The site on this plasmid stabilization protein from Clostridia poses a mixed chemical problem. Acidic side chains crowd one helix, basic ones line another, and hydrophobic residues lie among them, so a binder has to cover greasy surface while accommodating both kinds of charge. The binder here was a nanobody, numbered sequentially along its chain rather than by an antibody scheme. All structures and binding effects were computed, and none was tested experimentally.

Target sequence: MEYKIQFTEKCLEDIEDACQYIKEKLKEENAANRLRIKIKDSVKGLSISPEMYAKTEKFDRLENEYRRIPIDNYVLLYTVNKKRNTVYIVHFYYGGRNYLEGLI

Starting nanobody: QVQLVETGGGLVQAGGSLRLSCAASGRTSILDTMAWFRQAPGTEREFVALIKKSGDTNYADSVKGRFVISRDNDKNMAYLQMNSLKSEDTAIYYCGAATWLTFEALEGPEAYQYWGQGTQVTVSS

Predicted structure:
């Protein structure tokens, strides 16, 4: 049984902002295209193996268990809803350092 | 955020033609596929036609040969030319748009994150 995959609007915007920044500001269109492919491939795998990535260690105050996917210097944050058979992709951010501590 | 607005609906005699337009605005760079669906009272939203940013198209069998979808990527517009209209084409026509991150089948409404409010097409005998 495959899980549905849903992105929040904010997550879609953050992904596109990152790709446009690489393409337009850094002038690295091929790198932006490779990032798009990596994001799509990583997320597609969640439809079959939604729990393949590690849980976050700092979510004792959150009702949902969040998991993270490292993609280059970025992180996708997602949660799995087994009742709805759905993976929710909720955040995409630059994660080279302990960025998550400030976010949570 | 993306907004879609349909125009061009109306009343037309059987055998006639109409052209629908869909204007996309906002963060349109994330869009890949634009499509038309339709819904008659008491039915589910039905696939009509789609067009990818690449120009690739697909059509429902019921409209193939009569309807032509096209797009203008610079203006963020999609068009549906509807020819040889029949009474069974009567419906509310909806424009949908899907991002490049879509994993669902494009002939299904589940692939589309953005929808317009719809435009009525009525084909009289």
């Amino acid at each position: 049984m495959e899980y549905k995959i849903q992105f929040t609007e904010k997550c879609l915007e953050d992904i596109e902002d990152a790709c446009q920044y690489i393409k337009e500001k850094l002038k690295e269109e091929n790198a932006a295209n490779r990032l798009r492919i990596k994001i799509k491939d990583s997320v597609k795998g969640l439809s079959i193996s939604p729990e393949m990535y590690a849980k976050t260690e700092k979510f004792d105050r959150l009702e949902n268990e969040y998991r993270r996917i490292p993609i280059d210097n970025y992180v996708l944050l997602y949660t799995v809803n087994k009742k709805r058979n759905t993976v929710y992709i909720v955040h995409f951010y630059y994660g080279g350092r302990n960025y998550l501590e400030g976010l949570i | 955020q993306v907004q879609l607005v349909e125009t061009g609906g109306g009343l037309v005699q059987a055998g006639g033609s109409l052209r629908l337009s869909c204007a996309a605005s906002g963060r349109t760079s994330i869009l890949d596929t634009m499509a038309w669906f339709r819904q008659a009272p008491g039915t589910e939203r039905e696939f009509v036609a789609l067009i990818k940013k690449s120009g690739d198209t697909n059509y429902a069998d019921s409209v193939k040969g009569r309807f032509v979808i096209s797009r203008d990527n610079d203006k963020n517009m999609a068009y549906l030319q509807m020819n040889s209209l029949k009474s069974e084409d009567t419906a509310i026509y909806y424009c949908g748009a899907a991002t490049w991150l879509t994993f669902e089948a494009l002939e299904g409404p589940e692939a589309y994150q953005y929808w317009g409010q719809g435009t009525q097409v009525t084909v009289s005998s």

At the start, the binder's CDR1 lay along the acidic helix: R27 formed a salt bridge with target D17, while S29 and I30 met target E16. In CDR3, W100, L101 and F103 covered target F7, I15, R36, K40, V43 and K44, and Y114 hydrogen-bonded to target E9. This design served as the current lead, against which candidates were compared until one displaced it.

The first candidate carried S29H and L101M, which sharply reduced predicted binding. Binder S29 had hydrogen-bonded to target E16, and L101 had rested against target F7, I15 and K40. The new complex could not be modeled reliably, so neither replacement could be singled out, and both were dropped.

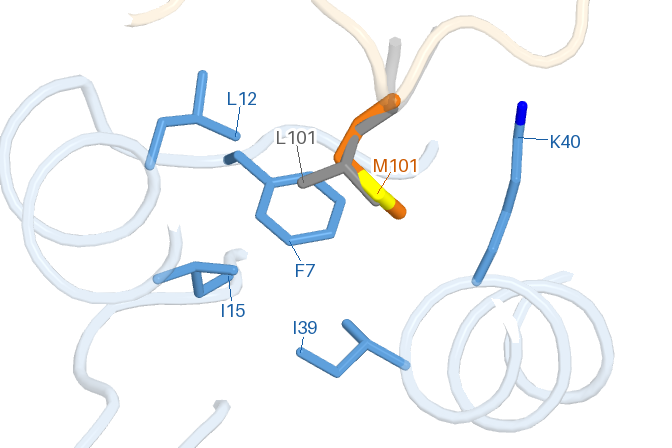
L101M near target F7, I15 and K40, with the old side chain gray, the new one orange and target residues blue. In every panel, a dashed line is a polar contact in that particular model; some don't hold up in repeat predictions, and the text doesn't count them.

With L101W and T102E present, the binder's modeled hold loosened. The tryptophan kept target F7 and reached L12 but gave up I15 and K40, while E102 made a backbone hydrogen bond to target K40. The binder shifted, losing R27's salt bridge and Y114's hydrogen bond, perhaps because the indole was too bulky to sit where leucine had.

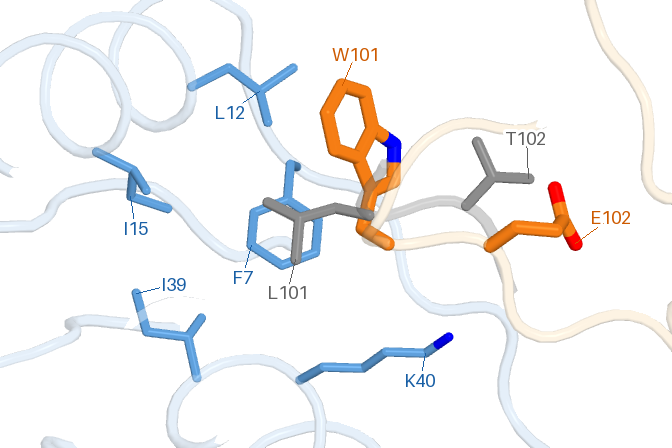
L101W and T102E with target F7, L12, I15 and K40.

What T102I and Y114F did to predicted binding was weaken it. Position 102 only grazed target K40 either way. Phenylalanine lacks the hydroxyl that had bonded to target E9, and F114 found no stable contact, a plausible cost. Binder S29 and W100 also lost their hydrogen bonds to target E16.

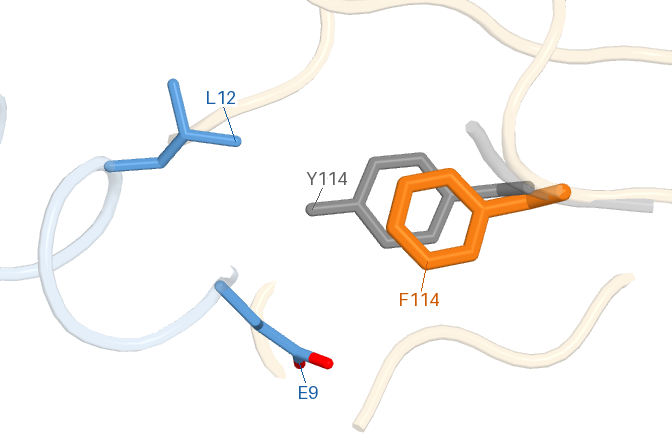
Y114F beside target E9 and L12.

Next came S29D, W100Y and Q113R, together predicted to enhance affinity. Binder Q113 had made no lasting contact, whereas R113 formed a salt bridge with target E9, hydrogen-bonded to the F7 backbone and lay against L12. Y100 preserved tryptophan's hydrogen bonds to target E16 and K40. D29 put a negative charge near target E16, normally a liability. The arginine looked the likeliest contributor, though it was not tested alone. This candidate became the current lead.

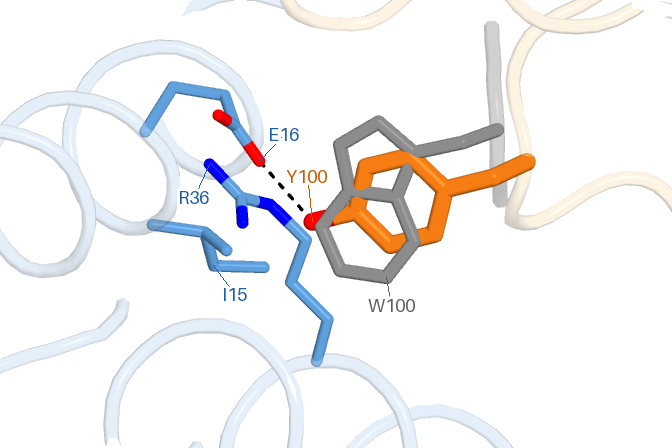
W100Y among target I15, E16 and R36.

The pair E104Q and Y114R was about binding-neutral in the model. Position 104 stayed at the fringe. R114 turned the hydrogen bond to target E9 into a salt bridge, but binder R113 lost its own bridge to that glutamate, suggesting that one arginine merely took over from the other. The current lead stayed.

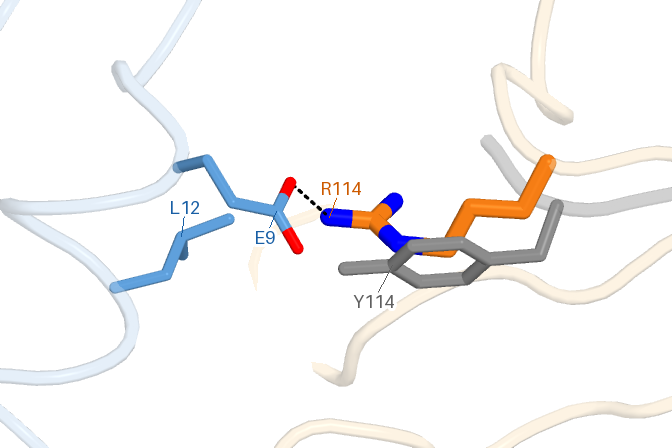
Y114R beside target E9 and L12.

In this binder, I30F with Y100S cut predicted binding severely. F30 touched target L12 and E16, just as isoleucine had. Serine, however, was apparently too short to replace tyrosine: the hydrogen bonds to target E16 and K40 disappeared, and R36 was only brushed.

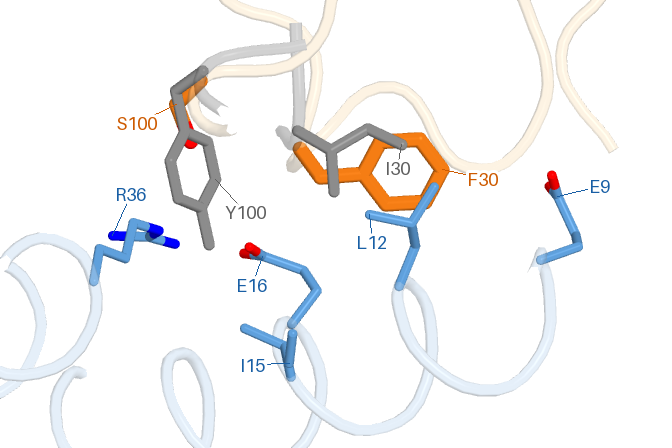
I30F and Y100S with target L12, E16 and R36.

Given D29S and Y100S, the computed grip slackened. S29 removed the like charge beside target E16 but scarcely touched it, and S100 again gave up tyrosine's contacts. Salt bridges to target D17 and E9 went too. Two losses sharing Y100S suggested that position 100 needed a longer side chain.

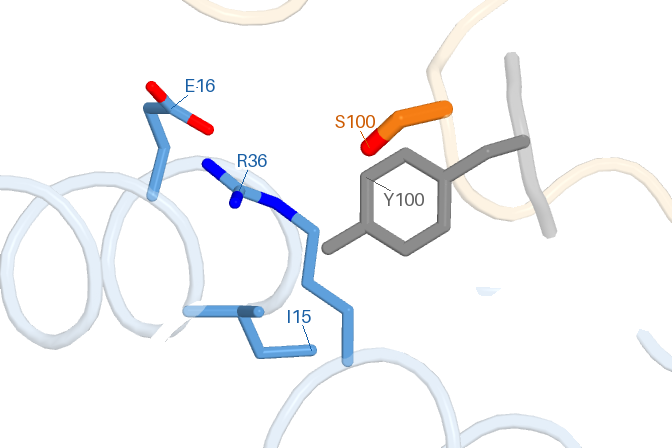
Y100S among target I15, E16 and R36.

The expected effect of R27N and E104Y was weaker binding. Neutral, shorter N27 only skimmed the acidic helix, forfeiting the salt bridge to target D17. Since position 104 remained marginal at target K4, the missing arginine was the more likely cause.

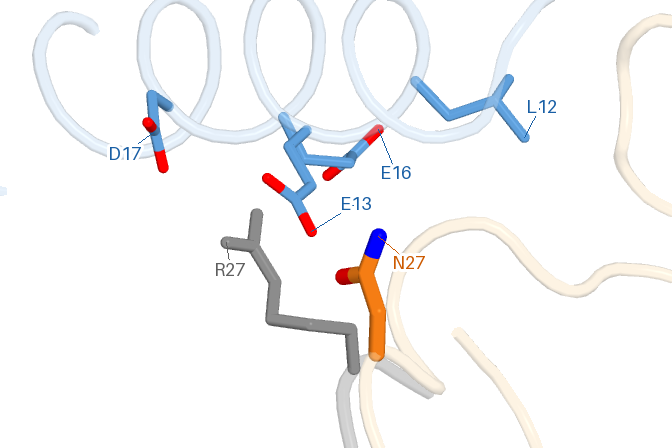
R27N facing target E13, E16 and D17.

I30Q with Y114N came out as affinity-reducing in the model. Q30 retained contact with target L12 and E16 and added a hydrogen bond to the L12 backbone. N114 no longer engaged target E9, and binder Y100 lost its bond to target E16, losses that probably outweighed the gain.

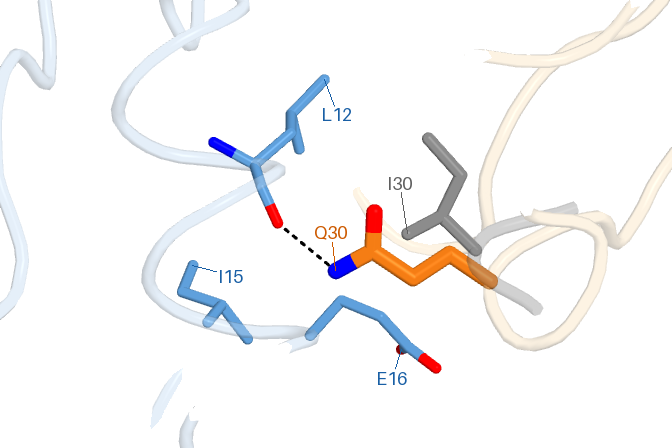
I30Q beside target L12, I15 and E16.

Combining D29E and Y100H was a predicted loss for binding. E29 still leaned on target E16, with its charge now near D17. H100 kept target R36 but lost tyrosine's hydrogen bonds, so a ring alone seemed insufficient there.

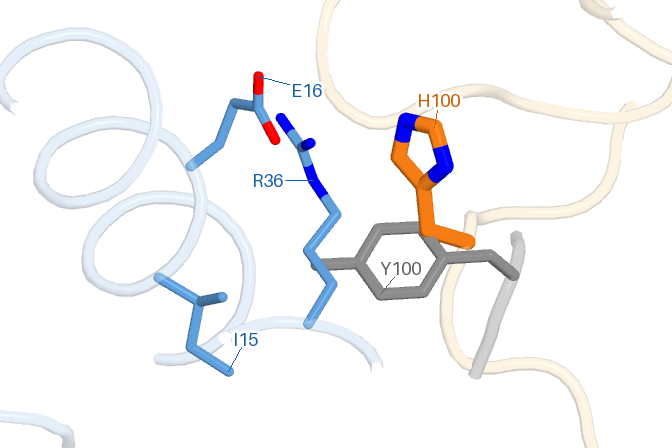
Y100H among target I15, E16 and R36.

In the same lead, R27Q and L101T greatly lowered predicted binding. They removed the charge that paired with target D17 and shortened the hydrophobic side chain lying against target F7 and K40. No trustworthy pose emerged to show which mattered more.

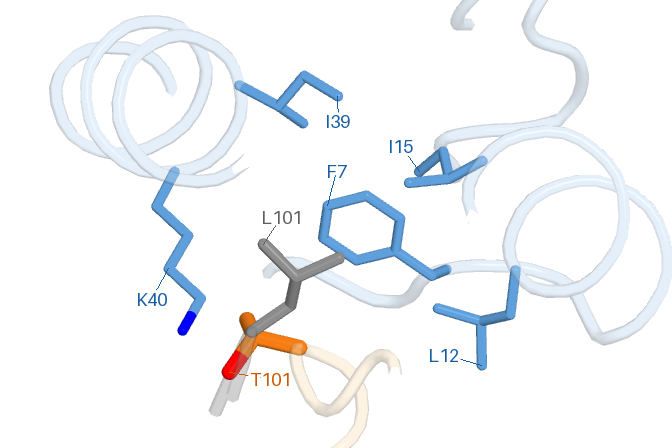
L101T near target F7, I15 and K40.

Once Y100R and F103Y were present, the modeled hold tightened. R100 upgraded the hydrogen bond with target E16 to a salt bridge, which may have outweighed its proximity to positively charged target R36. Y103 kept phenylalanine's contacts with target I5, V43 and K44 but released K40. Binder R27 also gained a salt bridge to target E13. Both replacements were carried forward as the current lead.

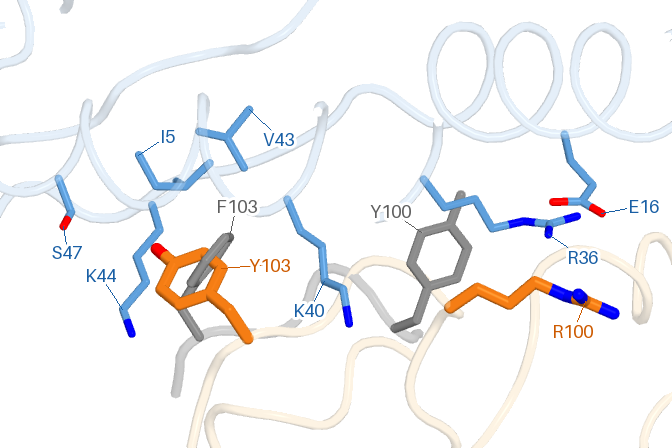
Y100R and F103Y with target I5, E16, R36, V43 and K44.

What T99N and Y103F did was weaken computed binding. N99 sat on target L12 as threonine had, and F103 regained target K40. Binder L101 traded target R36 and I39 for L12, but the contacts offered no clear explanation for the decline.

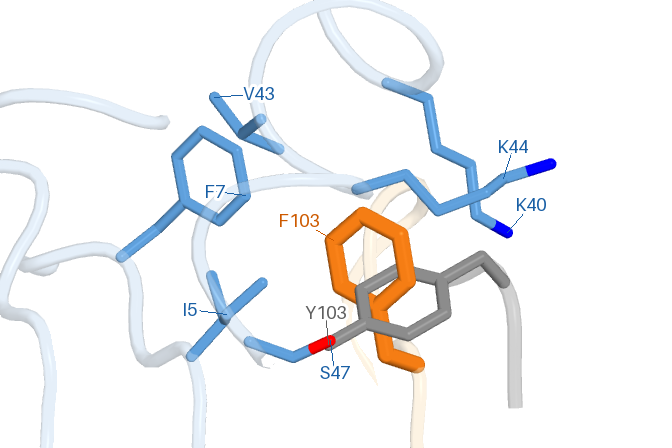
Y103F among target I5, K40, V43 and K44.

D29Y with I30S was predicted to be strongly affinity-reducing. Y29 replaced a like-charge approach with a hydrogen bond to target D17, which looked favorable. Small, polar S30, though, abandoned target L12 and hardly reached E16, making lost hydrophobic contact the likelier problem.

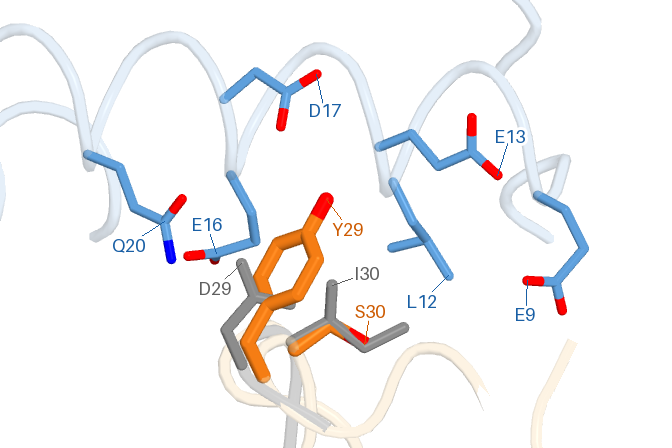
D29Y and I30S with target L12, E16 and D17.

The T99D and L101S candidate was a large loss for modeled binding and yielded no dependable pose. Binder T99 had touched target L12, and L101 had nestled among target F7, I15, R36, I39 and K40. A carboxylate and a small hydroxyl side chain would presumably suit those largely greasy surroundings poorly.

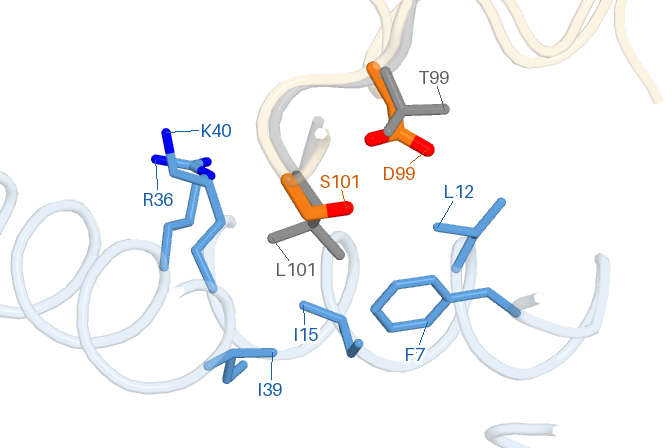
L101S and T99D laid onto the earlier design's pose, near target F7, L12, I15 and I39.

In this binder, L101M and Y103L boosted predicted binding. Flexible, hydrophobic M101 kept all of leucine's partners and added target L12. L103 held target I5 and K44 and exchanged V43 for K40, so an aromatic ring was evidently dispensable. Because L101M had fared badly alongside S29H, that earlier result may have reflected the histidine or the different background. This pair became the current lead.

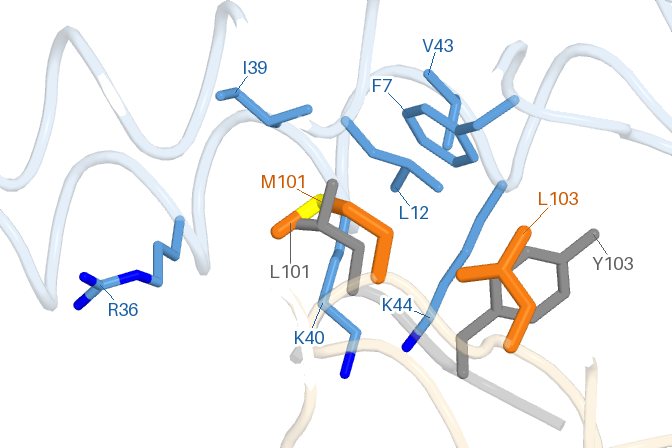
L101M and Y103L with target F7, L12, I39, K40 and K44.

With R27Y, D29N and L103W in place, the expected hold loosened. Y27 offered only a hydrogen bond to target D17 where arginine had bridged E13 and D17. N29 shed the negative charge but made little contact with target E16, and W103 swapped target K40 for V43. The lost salt bridges were a plausible cause, and the current lead stayed.

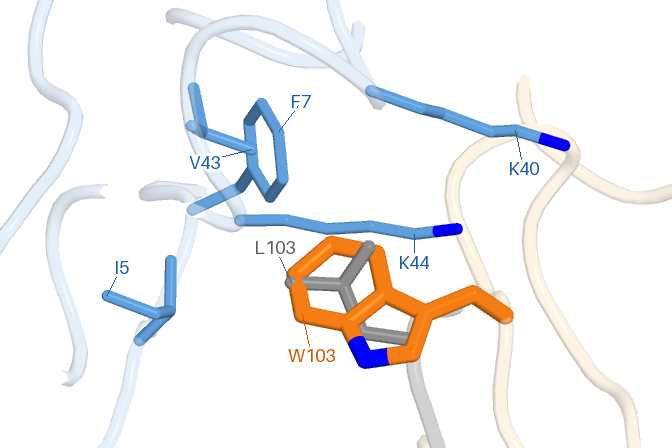
L103W among target I5, K40, V43 and K44.

The best design overall therefore carried S29D, W100R, L101M, F103L and Q113R. It was predicted to bind far better than the starting nanobody, with a confidently modeled interface.

Final nanobody: QVQLVETGGGLVQAGGSLRLSCAASGRTDILDTMAWFRQAPGTEREFVALIKKSGDTNYADSVKGRFVISRDNDKNMAYLQMNSLKSEDTAIYYCGAATRMTLEALEGPEAYRYWGQGTQVTVSS

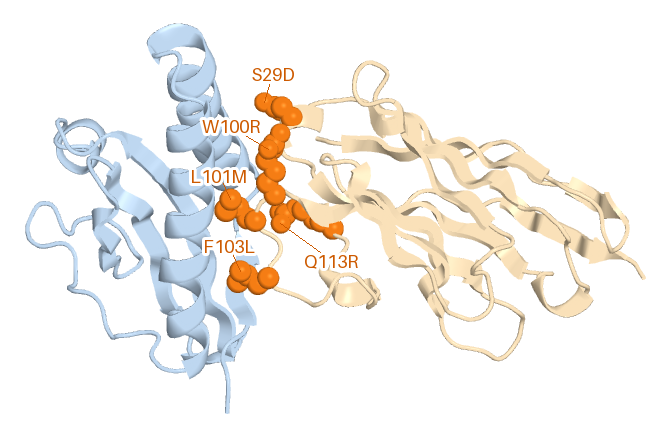
The final complex, with the target pale blue, the binder pale orange and side chains that differ from the start as orange spheres.

For this target, the predictions favor long, positive side chains along the acidic helix: binder R27 against target E13 and D17, and R100 against E16. Nearby, they favor R113 on the target's F7 backbone and L12, and a side chain at 114 that can bond to target E9, either tyrosine or arginine. The hydrophobic center suits methionine or leucine at binder 101, reaching target F7, I15 and I39, supported by I30 and T99 on target L12 and by leucine or tyrosine at 103 on target I5 and K44. Binder D29 was tolerated despite its acidic neighbors, while 102 and 104 contributed little contact.

The predictions argue against removing the charge at binder 27, putting small polar residues at 30, 100 or 101, crowding 101 with tryptophan, or leaving target E9 without its partner at 114. Since the replacements always came in combinations, each single-position preference remains an inference.